Redesigning a two-helix minibinder against a putative transcriptional regulator, one variant at a time

The target is a putative transcriptional regulator from Desulfovibrionaceae, possibly a single domain of the full protein. Its sequence is: MTDEQLYKIGEVARLLDVNSSVLRYWETEFPRLTPVRTEGGQRLYTPAHLVLLKEIKRLLYDEKRTIQGARQALEAQFPAQPGSTELTSPPGLHQTDPHRDLLLEITAELRAIRRLLEDE

The site has two parts. One is a short stretch around target residues Asn19 to Trp26, with Leu60, Tyr61 and Ile67 close by. The other is a long helix from Arg100 to about Asp119, where leucines and isoleucines alternate with charged residues such as Arg111, Arg114 and Glu118.

The binder is a 69-residue minibinder whose helices 1 and 2 both face this site. The starting design is: NSFKEFERKFYKFIRKSLKDLIDLFEMIVKLMMKYDVSSEEIELFLEAYEKLKKAVRKFLKEMKEEENQ

Predicted starting complex, target first:
């Protein structure tokens, strides 16, 4: 099967029957879910992402695992590709905090929405 | 016409209320960035934020329809 279709976050939310807010949160907890972004910042998910998302939903909701437990099970079921170098960050570099990045994104969204309400 | 006047005052009030809610949500986000918050608190906030976005979209759609009349 060719990997031709990309899904917007709203389509994924409908297909998986989860709120888009939950999907955005899962991105912060599961690094392999980092979506492709458009120039406008929209999240696009591949079919491979959908496979992972379905399994994450099963592990969290059906098996009631913790986030950490689901992460470990996912790595056992879908091992990382060979040849990846899992380097620690060089000394003096900060790793991004996914929760902070999400909150900064929401701040920008709130300001944009407020601007739409200022018309008049 | 008093009904039109009531309608304009009502929509003005809703617009102000939505702006106030957005300001409150921005304050909450700033606090969450300043303090370590739990995953549960973030999830609760995100659920509320989705509802706020839906309310604003509905309001803007209704305002656009009123302008086209």
């Amino acid at each position: 099967m060719t990997d031709e279709q990309l899904y917007k976050i709203g389509e994924v939310a409908r297909l998986l029957d989860v709120n888009s807010s939950v999907l955005r949160y899962w991105e912060t907890e599961f690094p392999r879910l980092t979506p492709v972004r458009t120039e406008g910042g929209q999240r696009l998910y591949t079919p491979a992402h959908l496979v992972l998302l379905k399994e994450i939903k099963r592990l969290l909701y059906d098996e009631k695992r913790t986030i950490q437990g689901a992460r470990q099970a996912l790595e056992a079921q879908f091992p990382a590709q060979p040849g990846s170098t899992e380097l620690t960050s060089p000394p003096g570099l900060h790793q991004t905090d996914p929760h902070r990045d999400l909150l900064l994104e929401i701040t920008a969204e709130l300001r944009a929405i407020r601007r739409l309400l200022e018309d008049e | 016409n008093s009904f039109k006047e009531f309608e304009r005052k009502f929509y003005k009030f809703i617009r102000k209320s939505l702006k106030d809610l957005i300001d409150l949500f921005e304050m909450i986000v700033k606090l969450m960035m300043k303090y370590d918050v739990s995953s549960e608190e973030i999830e609760l906030f995100l659920e509320a934020y989705e509802k706020l976005k839906k309310a604003v979209r509905k309001f803007l759609k209704e305002m656009k329809e009123e302008e086209n009349q």

In the starting model, helix 1 lies along the long target helix, with Ile22, Phe25, Val29 and Met33 on its leucines and Lys19, Asp23 and Glu26 paired with its charges. Helix 2 reaches the Tyr25 region through Ser39, Glu43 and Glu50. Each variant below is compared with the template, the best design so far. Everything here, structures and effects alike, comes from a prediction model; nobody has measured binding.

Variant 1 makes two changes: Met32→Ile in helix 1 and Asp36→Arg in the loop after it. Predicted affinity is higher, and this becomes the template. Ile32 keeps the contact Met32 had with target Leu103, and residue 36 has no steady contact before or after. Elsewhere, binder Ile42 gains target Tyr25, while Phe45 loses Ile106 and Lys53 loses Ile113. These contacts do not explain the gain, and the two changes cannot be separated.

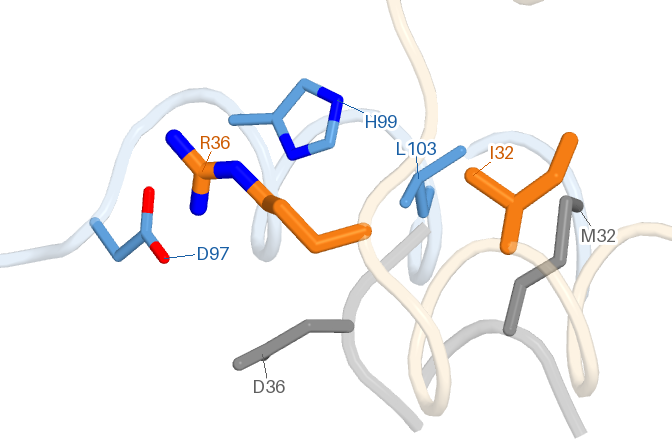
Binder changes Met32→Ile and Asp36→Arg near target residues Asp97, His99 and Leu103, with old side chains gray, new ones orange and the target's residues blue. Here and below, any dashes link polar atoms that lie close in one sampled model; a bond that most other predictions lack is treated as absent in the text.

Variant 2 is Glu43→Asp, in helix 2. By the model it is far less likely to bind, so the template stays. Glu43 touches target Val22 and Tyr25 and hydrogen-bonds to Trp26 and Tyr61; Asp43 keeps only Tyr25. The likely reason is length: aspartate carries the same charge on a shorter side chain. Neighbouring Ser39, Leu46 and Glu50 also lose contacts.

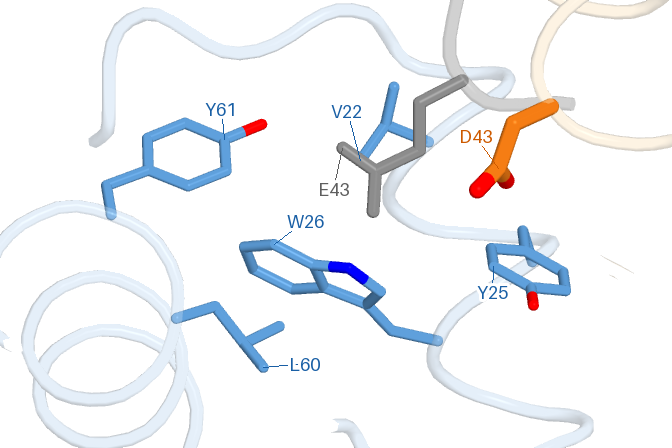
The Glu43→Asp change beside target residues Val22, Tyr25, Trp26, Leu60 and Tyr61.

Variant 3 is Arg15→Glu, near the start of helix 1. The modelled interaction is about as strong as before, and the template is kept. Arg15 hydrogen-bonds to the backbone of target Leu117 and forms a salt bridge with Asp119. Glu15 loses both and sits near Glu120, a like charge. That should cost something, yet the model shows no clear penalty, so the contacts leave this result unexplained.

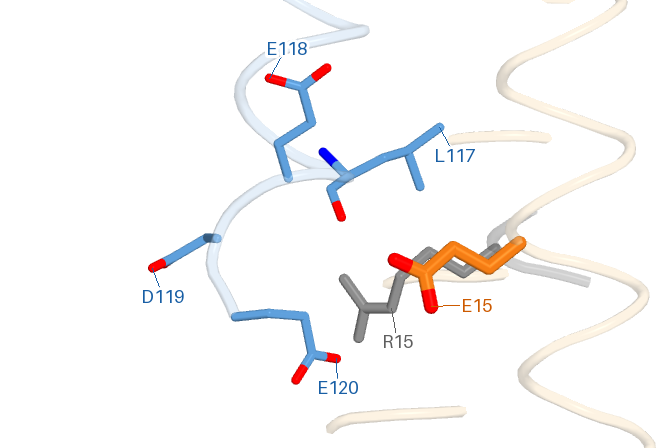
The Arg15→Glu change with target residues Leu117, Glu118, Asp119 and Glu120.

Variant 4 combines Asp23→Asn in helix 1 with Glu47→Arg in helix 2. It greatly underperforms the template in silico and is dropped. Asp23 has a salt bridge with target Arg114; Asn23, being neutral, has only a hydrogen bond. Residue 47 touches the target lightly either way. Binder Lys19 also loses Arg114 and its salt bridge with Glu118. Losing the charge at 23 may contribute, but the pair was not split.

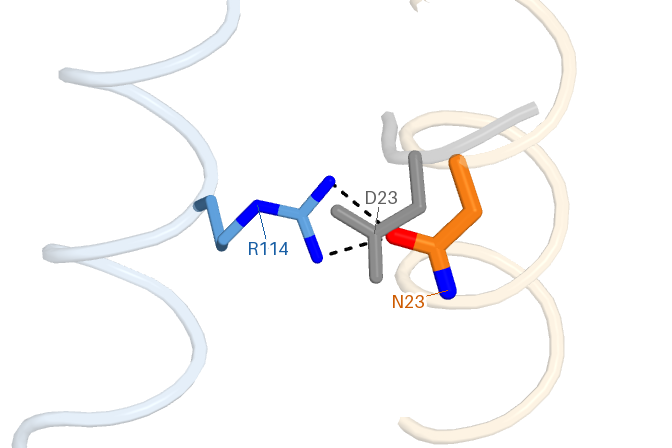
The Asp23→Asn change facing target Arg114.

Variant 5 is Glu50→Gln, in helix 2. It is predicted to bind much worse, and the template stands. Glu50 lies against target Asn19 and Ser21 and hydrogen-bonds to Ser20, Ser21 and the backbone of Ser21. For Gln50 the model gives no pose firm enough to read contacts from. Glutamine is nearly the same size but uncharged, so the negative charge probably matters here.

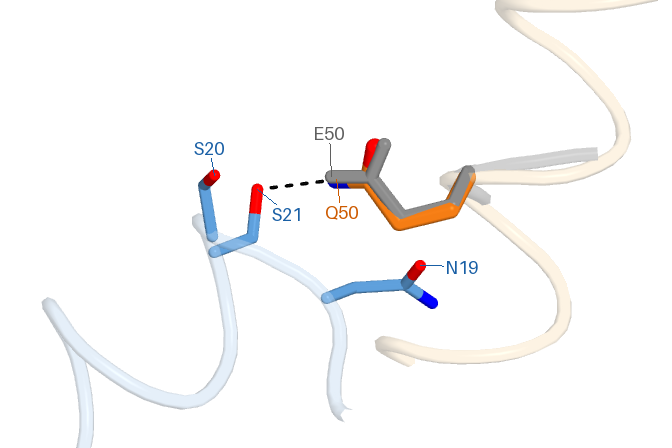
The Glu50→Gln change by target residues Asn19, Ser20 and Ser21.

Variant 6 pairs Lys19→Met in helix 1 with Glu50→Gln in helix 2. Predicted affinity is much lower, and the template remains. Met19 still lies on target Arg114 and Leu117 but cannot form the salt bridge Lys19 has with Glu118. Gln50 grazes Asn19 and has no hydrogen bonds. Because Glu50→Gln alone does comparable damage, it may account for much of the loss; the share due to Met19 is unknown.

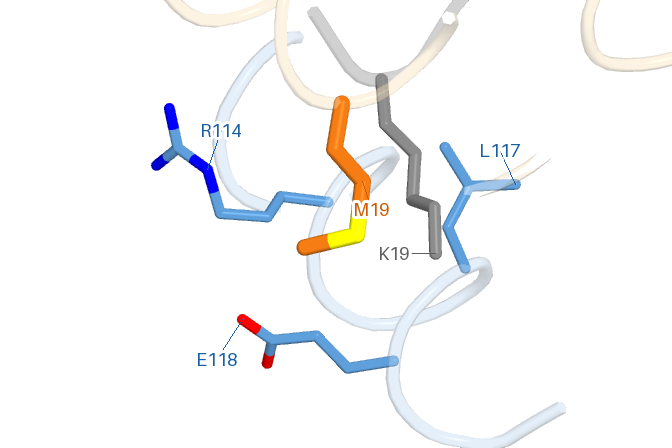
The Lys19→Met change near target residues Arg114, Leu117 and Glu118.

Variant 7 is Glu26→Ile, in the middle of helix 1. The modelled interaction gets stronger, and this is the new template. Glu26 contacts target Thr107 and Arg111, with a salt bridge to the latter. Ile26 gives these up and rests on Leu110 instead. A nonpolar side chain suits a leucine, which may outweigh the lost charge pair.

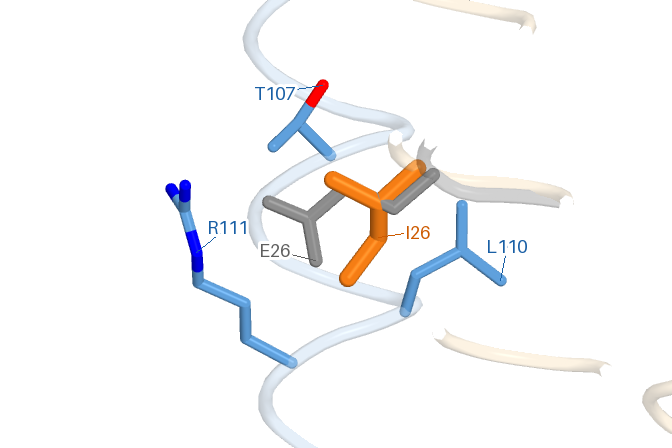
The Glu26→Ile change among target residues Thr107, Leu110 and Arg111.

Variant 8 is Lys19→Leu, in helix 1. It is predicted to bind worse, so the template does not change. Leu19 keeps Lys19's contacts with target Arg114 and Leu117 but loses the salt bridge with Glu118. The simplest inference is that a positive charge is useful opposite that glutamate. Binder Asp23 also loses its packing on Arg114, although Arg15 and Lys53 pick up new contacts.

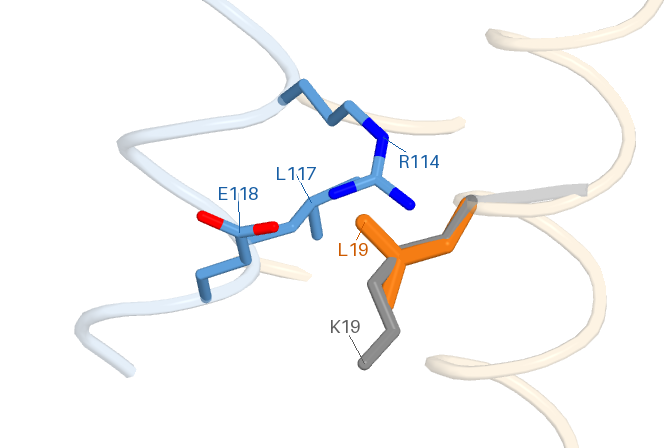
The Lys19→Leu change next to target residues Arg114, Leu117 and Glu118.

Variant 9 is Ile42→Thr, early in helix 2. Predicted affinity is essentially unchanged, and the template is retained. Ile42 touches target Tyr25 and His99; Thr42 keeps only Tyr25, while binder Lys53 gains Ile113. Contact with His99 therefore appears to add little.

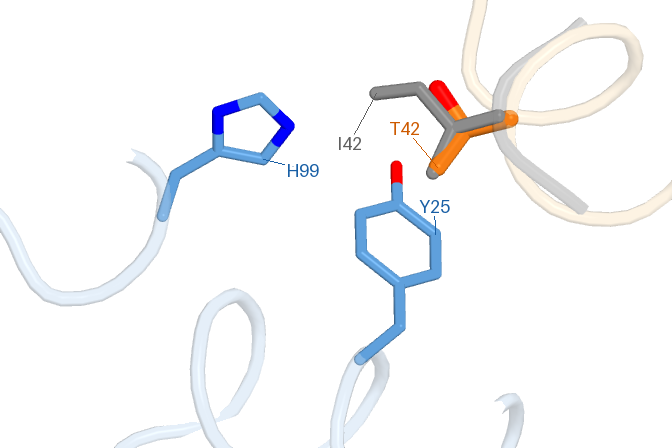
The Ile42→Thr change close to target residues Tyr25 and His99.

Variant 10 is Leu46→Trp, in helix 2. By the model it is far less likely to bind, and the template holds. Leu46 nestles against target Ser21, Val22 and Tyr25. With Trp46 the model settles on no reliable pose, so there are no new contacts to compare. Tryptophan is much larger than leucine and may simply not fit.

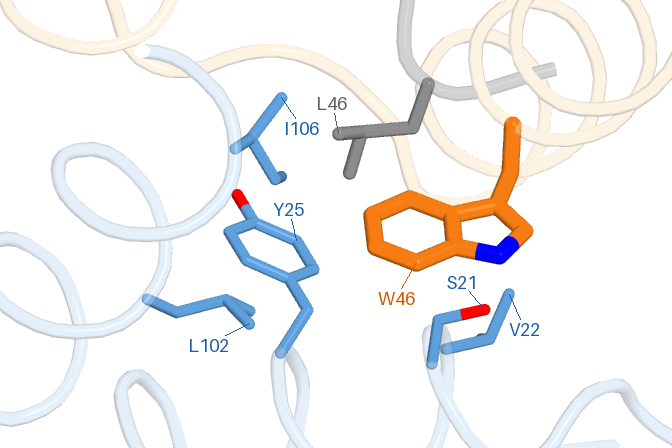
The Leu46→Trp change around target residues Ser21, Val22, Tyr25, Leu102 and Ile106.

Variant 11 joins Lys19→Leu in helix 1 to Ser39→Gly at the start of helix 2. The modelled interaction gets weaker, and the template is unchanged. Leu19 again loses the salt bridge with target Glu118. Ser39 packs against Tyr25 and Ile67, whereas Gly39, with no side chain to offer, makes a backbone hydrogen bond to Tyr25. Lys19→Leu alone is also predicted worse, so the effect of Gly39 stays open.

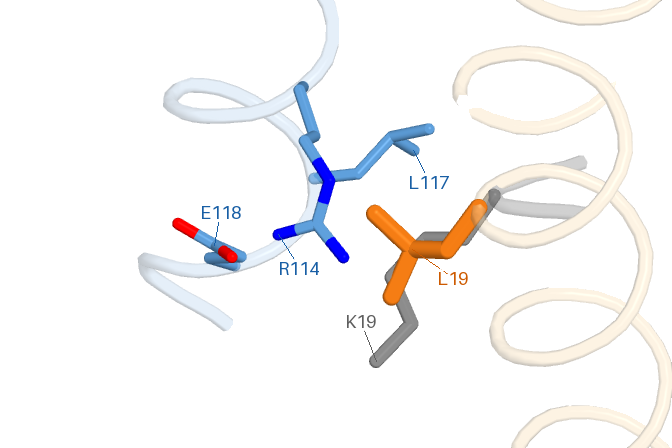
The Lys19→Leu change, made here alongside Ser39→Gly, at target residues Arg114, Leu117 and Glu118.

Variant 12 puts Leu18→Tyr in helix 1 together with Ile42→Arg in helix 2. It falls far short of the template in predicted affinity and is not carried forward. Tyr18 only grazes target Leu117, which Leu18 packs against. Arg42 keeps Tyr25 but not His99, just as the well-tolerated Thr42 did. Binder Glu43 also loses Val22 and its hydrogen bonds to Trp26 and Tyr61. Which change is responsible cannot be told.

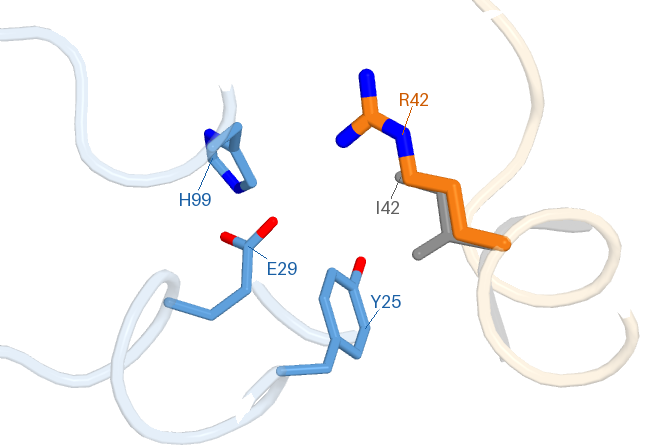
The Ile42→Arg change near target residues Tyr25, Glu29 and His99.

Variant 13 makes two changes in helix 2, Glu47→Asp and Tyr49→Phe. It outperforms the template in silico and replaces it. Glu47 only skims target Asn19 and Val22, while Asp47 hydrogen-bonds to Asn19. Phe49 gives up Tyr49's hydrogen bond to Glu109 but keeps Ile106 and Leu110 and adds Ser21. Binder Lys53 now forms a salt bridge with Glu109. Either change, or both, could be behind the gain.

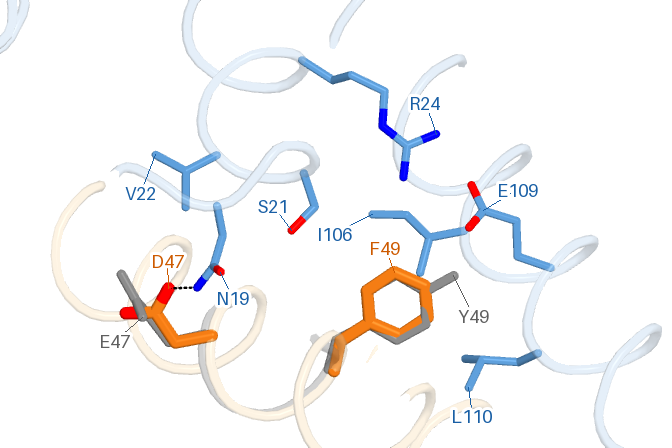
The Glu47→Asp and Tyr49→Phe changes with target residues Asn19, Ser21, Val22, Arg24, Ile106, Glu109 and Leu110.

Variant 14 changes two neighbours in helix 1, Ile32→Met and Met33→Tyr. It is predicted to bind worse, leaving the template in place. Met32 keeps the contact with target Leu103. Met33 packs on Leu103 and Leu104, but Tyr33 turns to Arg100, with a hydrogen bond and packing there. Swapping a nonpolar side chain for a more polar one may cost more than it gains, though Met32 was not tested apart.

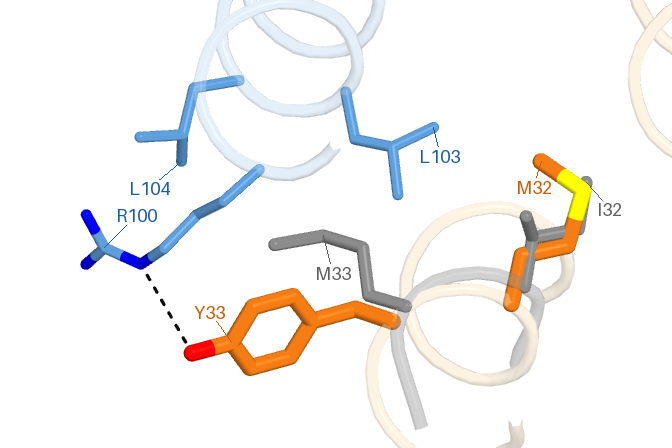
The Ile32→Met and Met33→Tyr changes over target residues Arg100, Leu103 and Leu104.

Variant 15 combines Ile32→Leu in helix 1 with Asp47→Glu in helix 2. Predicted affinity drops sharply, and the template stays. Leu32 still meets target Leu103. Glu47 loses Asp47's hydrogen bond to Asn19 and makes only light contact with Asn19, Val22 and Tyr61; binder Phe49 loses Ser21. The lost hydrogen bond may matter, but the changes were made together.

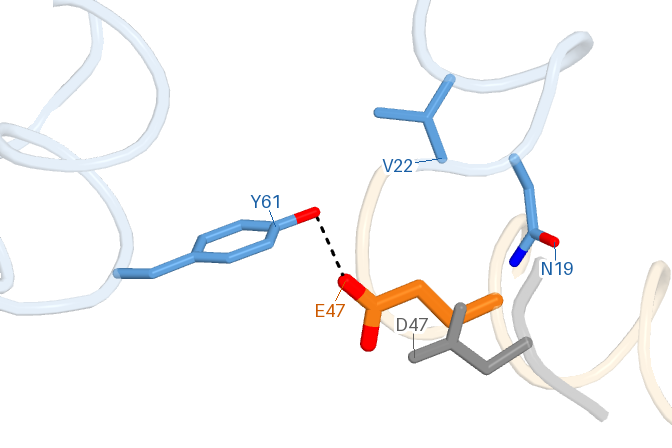
The Asp47→Glu change by target residues Asn19, Val22 and Tyr61.

Variant 16 brings together Lys30→Leu in helix 1 and Phe59→Leu in helix 2. The model sees no real difference, and the template is kept. Lys30 sits near target Arg111, a like charge; Leu30 removes that clash but finds no steady contact. Leu59 touches Leu117 more lightly than Phe59 does. A small gain and a small loss could be cancelling, but the pair cannot show it.

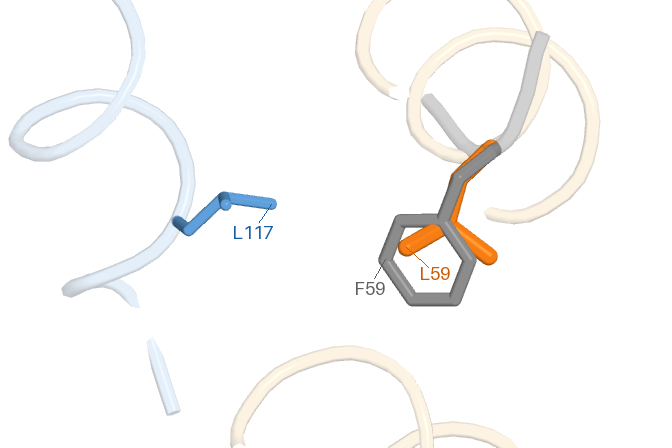
The Phe59→Leu change against target Leu117.

Variant 17 is Glu43→Met, in helix 2. Predicted affinity is higher, and this becomes the template. Glu43 hydrogen-bonds to target Trp26 and Tyr61. Met43 gives up both bonds yet packs on Val22, Tyr25, Trp26 and Tyr61. A long, nonpolar side chain probably suits this largely aromatic pocket, whereas the short, charged Asp43 did not.

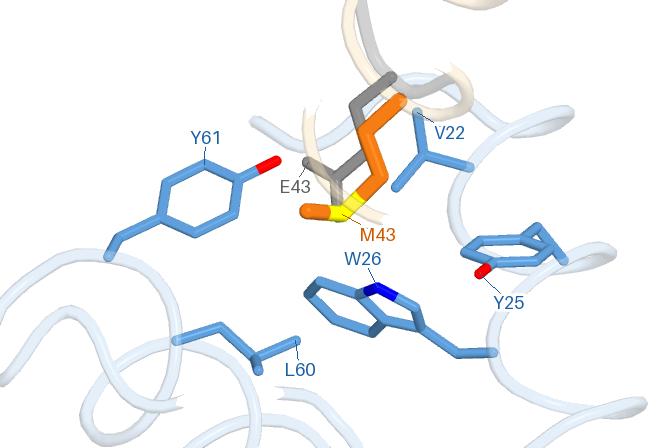
The Glu43→Met change among target residues Val22, Tyr25, Trp26, Leu60 and Tyr61.

Variant 18 joins Asp23→Ile in helix 1 to Phe45→Asp in helix 2. It is much less likely to bind, by the model, and the template stands. Ile23 still packs on target Arg114 but has no charge for the salt bridge. Phe45 only brushes Ile106, and Asp45 has no steady contact. Losing the charge pair is a plausible cause, with the part played by Asp45 unresolved.

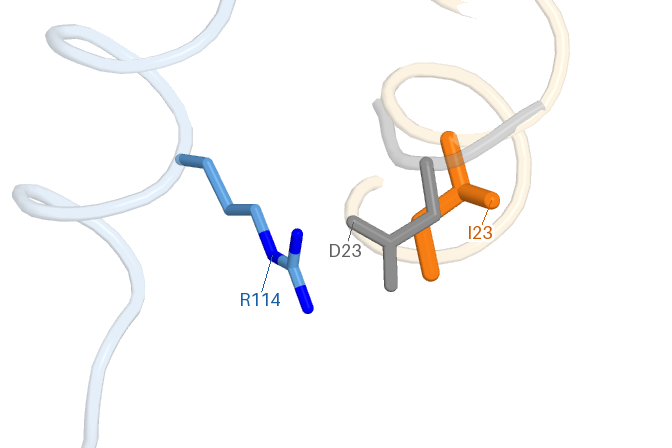
The Asp23→Ile change opposite target Arg114.

Variant 19 is Phe25→Leu, in helix 1. The modelled interaction weakens, so the template is not replaced. Both side chains pack on target Leu110, but leucine is smaller and probably covers it less well. Around them, binder Phe45 gains Ile106 as Leu46 loses it.

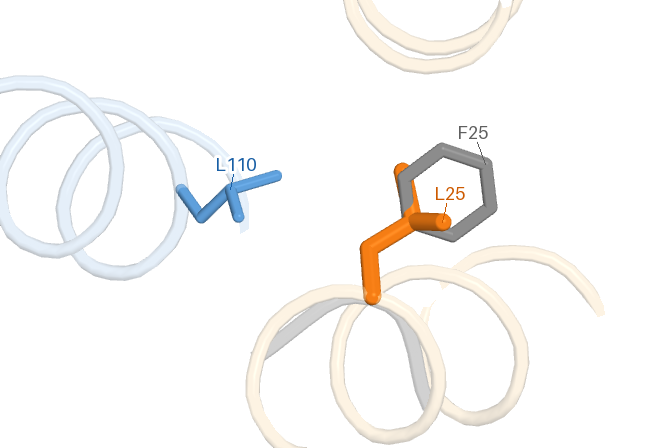
The Phe25→Leu change on target Leu110.

The best design overall is therefore variant 17, which carries Glu26→Ile, Met32→Ile, Asp36→Arg, Glu43→Met, Glu47→Asp and Tyr49→Phe. Its predicted affinity is far higher than that of the starting design. Its sequence is: NSFKEFERKFYKFIRKSLKDLIDLFIMIVKLIMKYRVSSEEIMLFLDAFEKLKKAVRKFLKEMKEEENQ

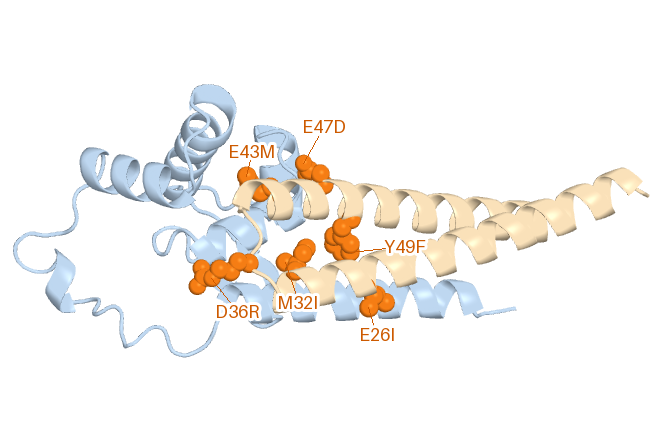
The whole final complex, target pale blue and binder pale orange, with the side chains that differ from the starting design as orange spheres.

What does this target want from a binder? Along its long helix, the predictions favor nonpolar side chains on the leucines: Phe at 25 and Ile at 26, with Met33 and Phe49 also likely to help, though changes there were tested only in pairs. Ile22, Val29 and Val56 line the same surface but were never varied.

Charges are favored where they meet a partner. Lys19 suits target Glu118, and an acid at 23 appears to suit Arg114, though both changes at 23 came with another. Glu50 should stay an acid beside Ser20 and Ser21. Asp47 looks promising near Asn19, again only from paired changes.

Near Tyr25, Trp26 and Tyr61, position 43 favors a long, nonpolar side chain such as Met. The predictions advise against shortening it to Asp, placing Trp at 46 or neutralizing Glu50. Positions 15 and 42 look more forgiving, at least toward Glu and Thr.